# Mutating a minibinder against a CheY-like receiver domain

The surface covered by this binder is a patch of two helices and their neighbouring loops, on a bacterial CheY-like response regulator receiver domain. It combines hydrophobic side chains and small glycines and alanines with a few polar and charged residues.

Target sequence: MSAAPKILVVDDDATHLLLTRELLEAEGYEVQVHQSAFGATERIIQHAPDLVLMDVNMPALSGEGLVGVLRRREWTRDVRVLLHSSNDEHALRASAERLGIDGYVPKGDPALLRRRVAEALRGRPPGGPAARRDAGRGR

Starting design, a 77-residue helical minibinder: NVRMRRSLLALKEYAASVIRRGGTEIEIDELIDFAEVLMEQVEKKLKKGPSEDLKEIIRELEELLEKLKRVREKLRQ

A model of the two together, with the target as the first chain:
Amino acid sequence: MSAAPKILVVDDDATHLLLTRELLEAEGYEVQVHQSAFGATERIIQHAPDLVLMDVNMPALSGEGLVGVLRRREWTRDVRVLLHSSNDEHALRASAERLGIDGYVPKGDPALLRRRVAEALRGRPPGGPAARRDAGRGR
Amino acid sequence: NVRMRRSLLALKEYAASVIRRGGTEIEIDELIDFAEVLMEQVEKKLKKGPSEDLKEIIRELEELLEKLKRVREKLRQ
Repeated sequence: MSAAPKILVVDDDATHLLLTRELLEAEGYEVQVHQSAFGATERIIQHAPDLVLMDVNMPALSGEGLVGVLRRREWTRDVRVLLHSSNDEHALRASAERLGIDGYVPKGDPALLRRRVAEALRGRPPGGPAARRDAGRGR
Repeated sequence: NVRMRRSLLALKEYAASVIRRGGTEIEIDELIDFAEVLMEQVEKKLKKGPSEDLKEIIRELEELLEKLKRVREKLRQ
């Protein structure tokens, strides 16, 4: 049996952090929360989460800005990221594509949160379909 | 722009706190990265139209970056 996937939730709103942690823990994930864009880099380095779920609308620096920070350093540039926001889904999709991250989740839809987190955590599993040839980047 | 001014203020306050308590190189590197990301966002907005407030934000970010880079250099020594 493998260890539970680790998720870091970054959001400046304490109520959102607690709600999101409860939802994800119920799914069997190991969840840590962080109530600021500041210091997120160190938390990622120390705890090595499999996924970061980050709020877009943080006061000091948006989640999109924090993605920019994470991508600048070797030790954080490859961490998987989902944006988590009250913004319109079309805008969130455009932001995720522009940033080249693993996706987005609109706030206020627990079923969708569960699905998108599970999708983001799926890599190519061991023993999956035959390995792709070296030439391609697609799946 | 009120949002970018608020971001600069928060960044300055956090930077001052980190420096005062003798922060780590990781913390200083993060601050430098935040300042550079914010500067990129301000520069992008300036391309859409001139703004003296945004130009002042850039100058304040440049000063902050110089200070942070000096702190980082001392930590590496």

On the target, the patch takes in Ala37 to Glu42, Ile45, the Ala60 to Ser62 loop, and the stretch from Gly65 to Trp75. The binder met it mainly with its second helix, assisted by the first. All structures and effects on binding described here came from a model's predictions, and none was measured.

## Round 1: Glu30His/Asp33Tyr

Binder Glu30 hydrogen-bonded to the target's backbone from Gly39 to Thr41 and to the Thr41 side chain. Binder Asp33 lay against target Val69 and formed salt bridges with Arg72 and Arg73. The double mutant ranked far worse than the starting design, and the model could not place it reliably. Losing both carboxylates probably removed polar anchors, though this round could not separate their effects.

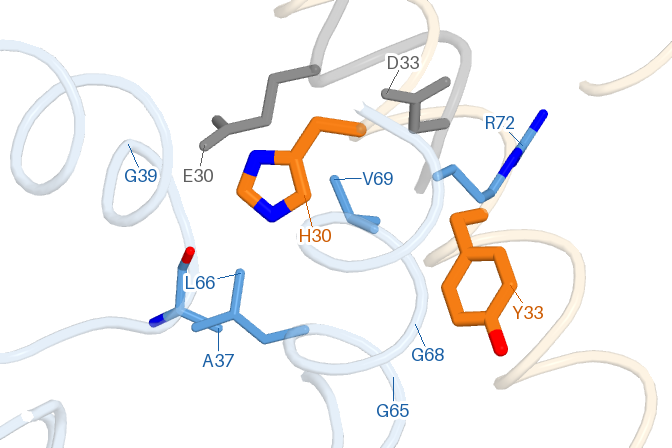
Glu30His/Asp33Tyr near target Gly39, Val69 and Arg72, with old side chains gray, new ones orange and target residues blue. Each close-up shows one of several predicted models, with close polar atoms joined by dashes; some don't hold up in repeat predictions, and the text doesn't count them.

## Round 2: Tyr14Arg

Tyr14, on the binder's first helix, rested against target Phe38. With arginine there, the design was expected to be a stronger binder, and it became the best design so far. Arg14 still touched Phe38, binder Glu30 and Leu31 now did too, and binder Ile26 reached target Glu42. Replacing the rigid ring may have let the helices settle more closely around Phe38.

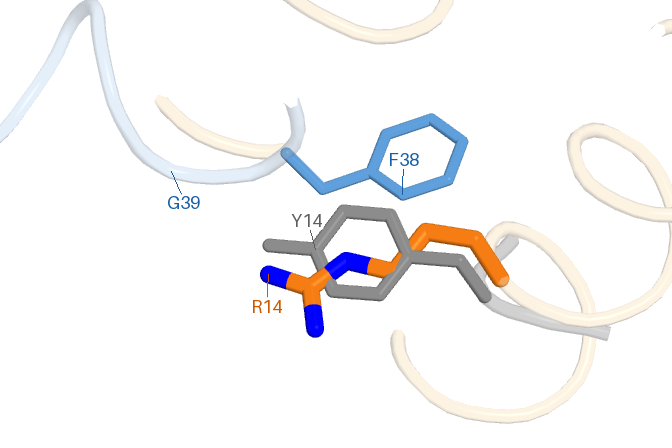
Tyr14Arg with target Phe38 and Gly39.

## Round 3: Gly22Asn

Gly22 sat in a binder loop and had no lasting contact with the target. The variant ranked about level with the best design so far and was not kept. Asparagine made no steady contact either, as might be expected away from the interface.

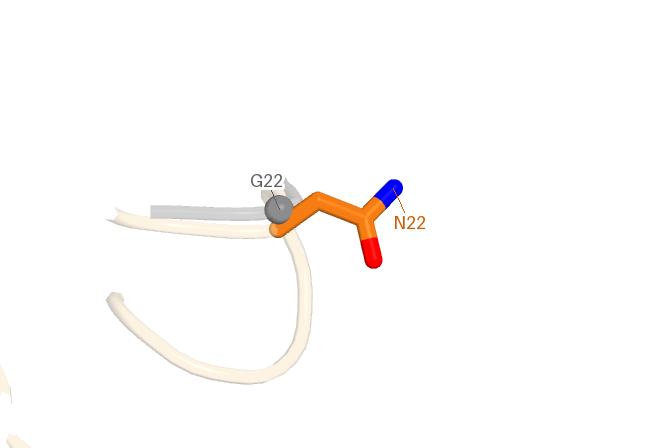
Gly22Asn, with no target residue close enough to draw.

## Round 4: Phe34Pro

Binder Phe34 nestled among target Ala37, Phe38, Leu61, Leu66 and Val69. Proline here ranked far worse. No trustworthy bound arrangement emerged, probably because the mutation both emptied a hydrophobic pocket and disrupted the backbone hydrogen bonding of the second helix.

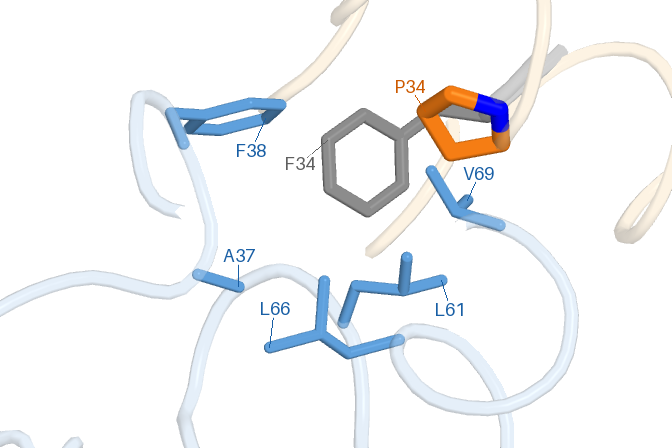
Phe34Pro laid onto the earlier design's pose, among target Ala37, Phe38, Leu61, Leu66 and Val69.

## Round 5: Glu30His

Binder Glu30 lay along target Phe38, Gly39 and Thr41, hydrogen-bonding to Thr41 and the nearby backbone. This mutation alone was expected to give a much weaker binder. Again the complex could not be modelled with confidence. A carboxylate suits the exposed backbone NH groups at the start of a helix, and a shorter, mostly neutral histidine probably could not stand in for it.

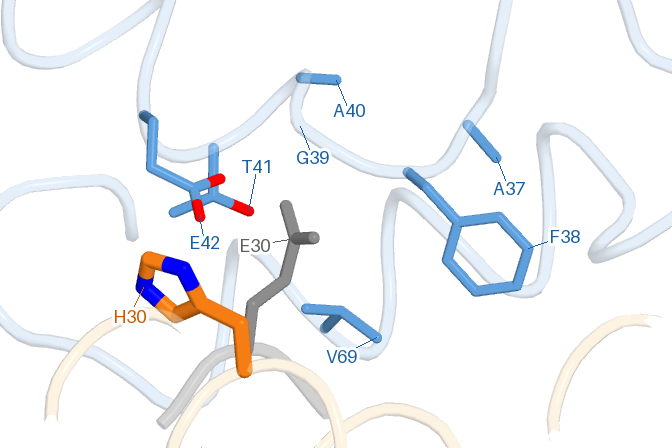
Glu30His beside the target stretch from Ala37 to Glu42.

## Round 6: Val37Ile

Binder Val37 covered target Gly65, Gly68 and Val69. Isoleucine left the ranking essentially unchanged, so valine stayed. The longer side chain reached target Arg72 but gave up Gly65, apparently an even trade on this shallow surface.

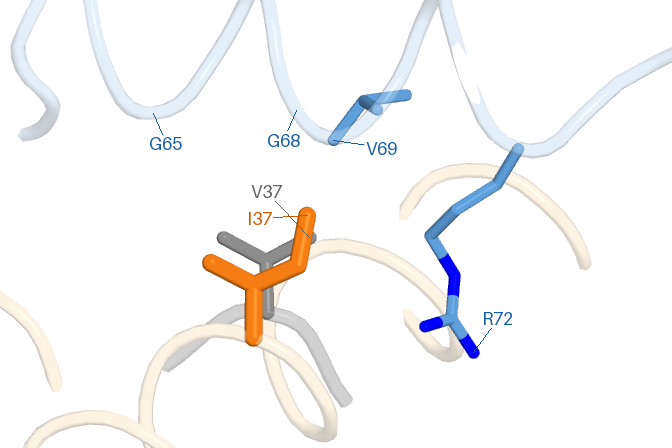
Val37Ile over target Gly65, Gly68, Val69 and Arg72.

## Round 7: Glu36Gln

Binder Glu36 leaned on target Arg72 and formed a salt bridge with it. The mutant was expected to bind about as well and was not carried forward. Glutamine kept the contact through a hydrogen bond. The charge may have been dispensable because binder Asp33 and Glu40 also paired with that arginine.

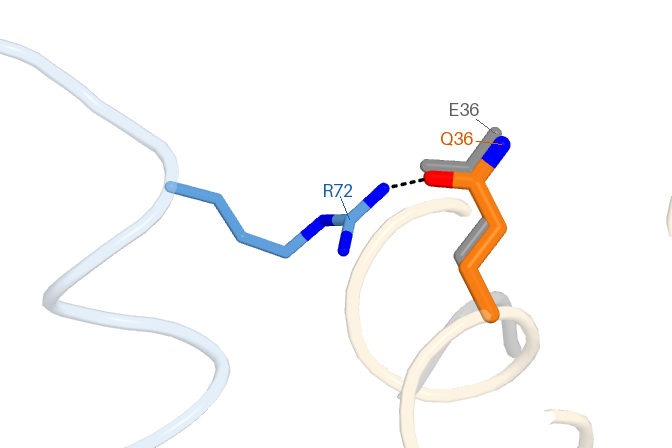
Glu36Gln next to target Arg72.

## Round 8: Asp33Ser

Binder Asp33 touched target Val69 and paired with both Arg72 and Arg73. The serine variant ranked far worse. Ser33 kept only Val69, and binder Asp29 also lost its hold on target Arg73. A short, neutral side chain apparently could not hold the arginine pair as the aspartate had.

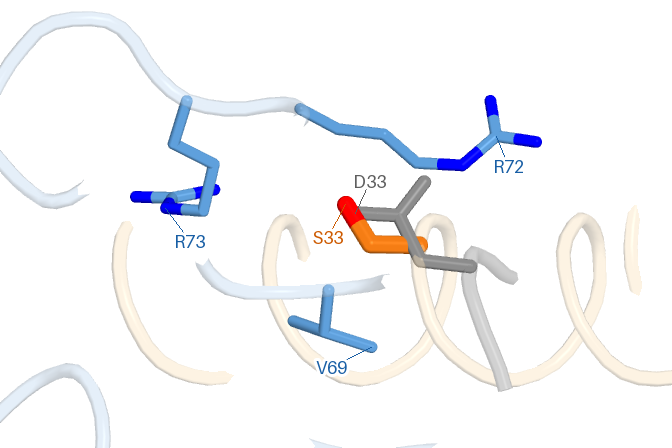
Asp33Ser facing target Val69, Arg72 and Arg73.

## Round 9: Arg72Glu

The binder's own Arg72, on its third helix, sat near the like-charged target Arg73. Reversing the charge made no appreciable difference to the ranking, and the mutation was dropped. Glu72 found no steady partner, and the salt bridge from binder Asp29 to target Arg73 disappeared, perhaps offsetting any relief from repulsion.

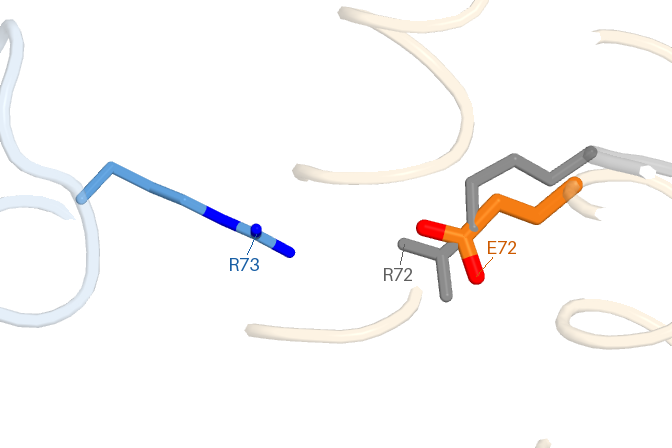
Binder Arg72Glu near target Arg73.

## Round 10: Ile26Val

Binder Ile26 rested against target Glu42. Valine ranked about the same and was not adopted. It preserved that contact, suggesting that the extra carbon of isoleucine mattered little at this edge.

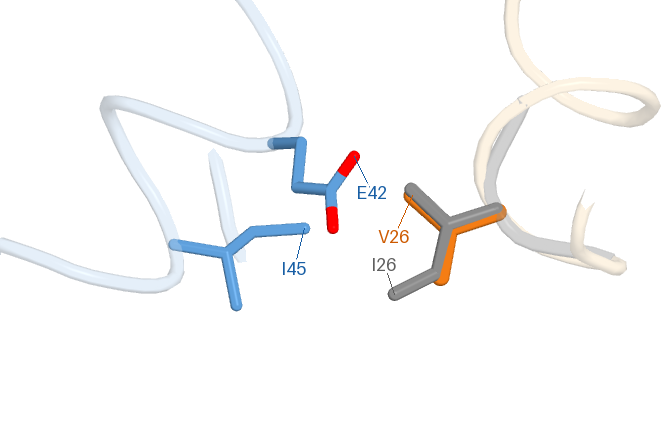
Ile26Val with target Glu42 and Ile45.

## Round 11: Phe34Trp

Binder Phe34 occupied the pocket lined by target Ala37, Phe38, Leu61, Leu66 and Val69. The tryptophan variant was expected to be a stronger binder and took over as the best design so far. Trp34 kept those neighbours and added Gly65, so the larger ring probably filled the pocket more completely. Binder Arg6 replaced Ala10 against target Ala60, while binder Leu38 reached Leu61 and binder Asp33 drew against Arg73.

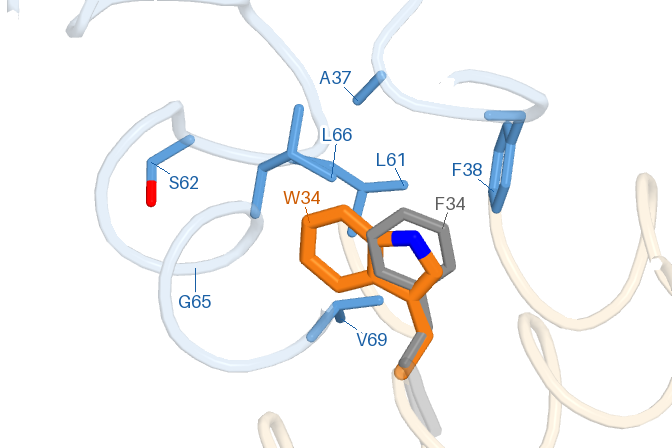
Phe34Trp among target Ala37, Phe38, Leu61, Gly65, Leu66 and Val69.

## Round 12: Glu27Tyr/Glu30Ser

Binder Glu27 sat close to the like-charged target Glu42, and binder Glu30 hydrogen-bonded along target Gly39 to Thr41. Together the mutations ranked far worse. Tyr27 gained contact with Phe38 and Gly39, but Ser30 only grazed Thr41, and binder Trp34 lost Phe38. The missing Glu30 hydrogen bonds were a likely cause, in line with round 5, although neither mutation was tested alone.

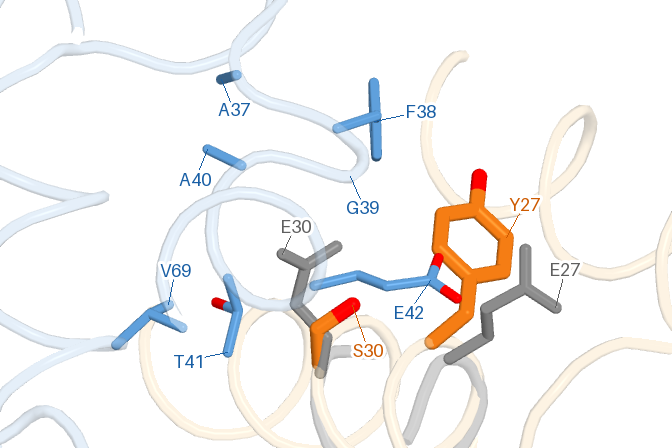
Glu27Tyr/Glu30Ser beside target Phe38, Gly39, Thr41 and Glu42.

## Round 13: Ser7Ala

Binder Ser7 donated a hydrogen bond to the backbone of target Ala60. Predicted binding was much the same with alanine, and serine was retained. Ala7 merely brushed Ala60 and Leu61, so that hydrogen bond seemed to contribute little.

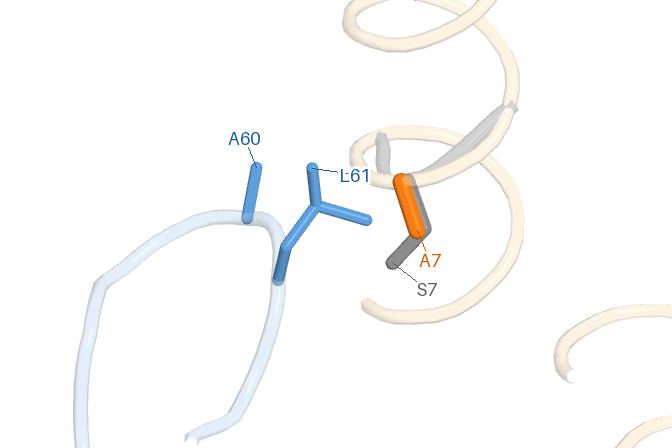
Ser7Ala near target Ala60 and Leu61.

## Round 14: Arg14Leu/Asp29Ile

Binder Arg14 touched target Phe38, while binder Asp29 lay against target Arg73 in a salt bridge. This pair ranked better and became the best design so far. Leu14 stayed on Phe38, where binder Val18 arrived and Leu11 left, and Ile29 remained against Arg73 without the charge. Binder Glu30 lost its backbone hydrogen bonds to target Ala40 and Thr41. Hydrophobic packing on the phenyl ring or the arginine's aliphatic stem may have outweighed the losses, but neither mutation could be credited separately.

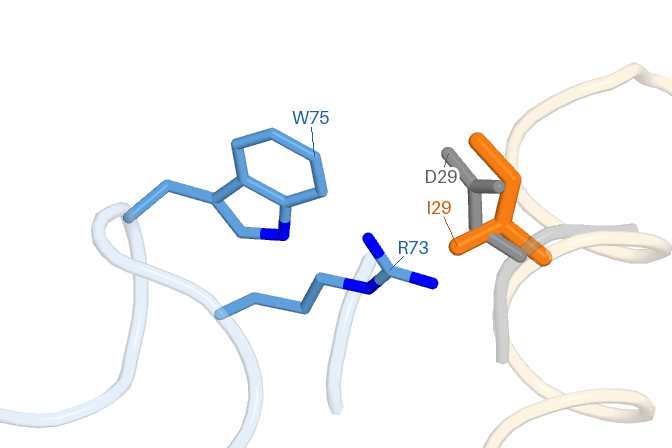
Asp29Ile with target Arg73 and Trp75.

## Round 15: Glu30His/Trp34Tyr

Binder Glu30 touched target Phe38, Gly39 and Thr41 and hydrogen-bonded to the Gly39 backbone. Binder Trp34 filled the pocket between target Ala37, Leu61, Gly65, Leu66 and Val69. A much weaker binder was predicted for this combination. His30 hydrogen-bonded to Thr41, Glu42 and Trp75, while Tyr34 bonded to Thr41 and the Ala37 and Gly39 backbone, leaving Gly65 and Leu66. These new bonds evidently did not compensate. Histidine had already been costly alone, so the tyrosine's share remained unclear.

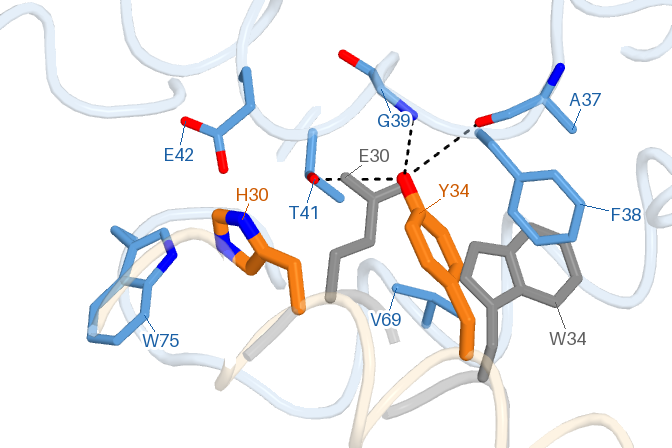
Glu30His/Trp34Tyr near target Ala37, Gly39, Thr41, Glu42 and Trp75.

## Round 16: Leu11Val/Trp34Ile

Binder Leu11 touched target Leu61, which also lined the pocket holding binder Trp34. The variant ranked worse. Val11 only skimmed target Ala60, and Ile34 kept just Leu61 and Val69. Binder Glu30 regained its backbone hydrogen bonds to Ala40 and Thr41, but the two smaller side chains probably left too much hydrophobic surface uncovered.

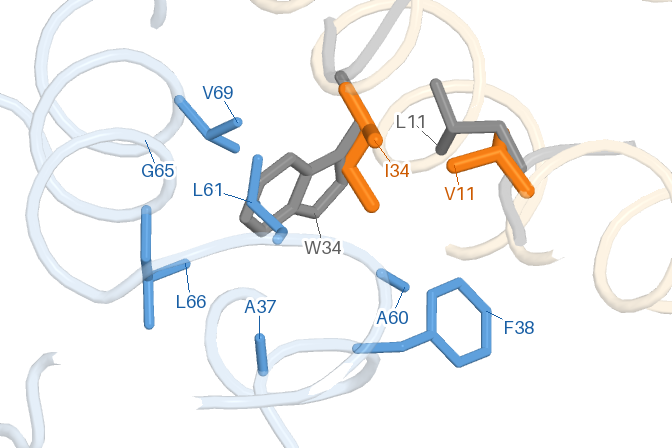
Leu11Val/Trp34Ile around target Ala60, Leu61, Leu66 and Val69.

## Round 17: Ala10Lys/Trp34Val

Binder Ala10 had only slight contact with target Ala60, and binder Trp34 reached across its pocket from Ala37 to Val69. This design was expected to be a far weaker binder. Lys10 displaced binder Arg6 from Ala60, and Val34 touched only Leu61 and Val69, though binder Glu30 again recovered hydrogen bonds. An underfilled pocket would fit both this round and the previous one, but the lysine may also have contributed.

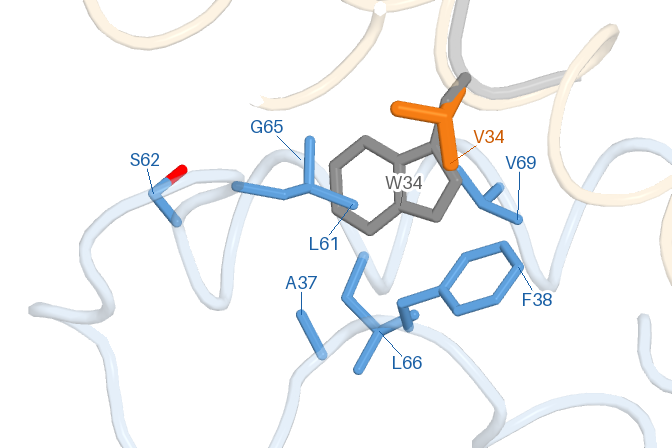
Trp34Val among target Ala37, Leu61, Gly65, Leu66 and Val69.

## What this target wants from a binder

The best design overall came from round 14 and carried Tyr14Leu/Asp29Ile/Phe34Trp relative to the start. It ranked far better than the starting design, and its interface was predicted with confidence.

Final design: NVRMRRSLLALKELAASVIRRGGTEIEIIELIDWAEVLMEQVEKKLKKGPSEDLKEIIRELEELLEKLKRVREKLRQ

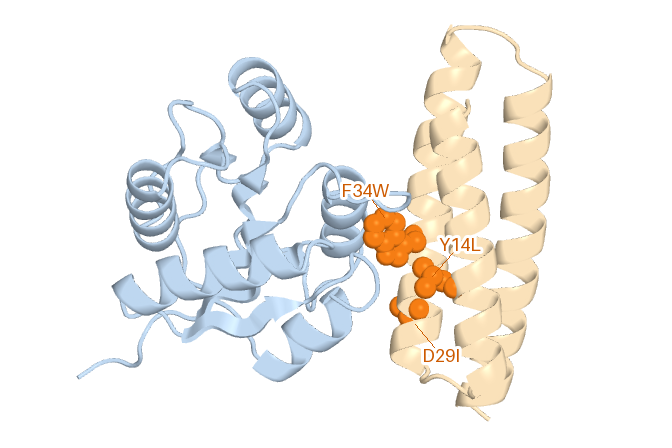
The final complex, with the target pale blue, the binder pale orange and the side chains that differ from the start as orange spheres.

The predictions favored an interface carried by positions 30, 33 and 34 of the binder's second helix. Position 34 did best with a large aromatic side chain, tryptophan over phenylalanine, in the pocket by target Leu61, Leu66 and Val69. Position 30 favored glutamate against the target backbone around Gly39, and position 33 favored aspartate facing target Arg72 and Arg73.

Around this core, the predictions favored leucine at binder position 14, against target Phe38, together with isoleucine at 29, against target Arg73. The substitutions tried at binder positions 7, 22, 26, 36, 37 and 72 made little difference.

The changes to avoid, as modelled, were replacing binder Glu30 or Asp33 and putting proline at 34. Small branched residues at 34 also fared poorly, though they were only tried alongside other mutations. Extra hydrogen bonds did not rescue designs that had given up one of these core side chains.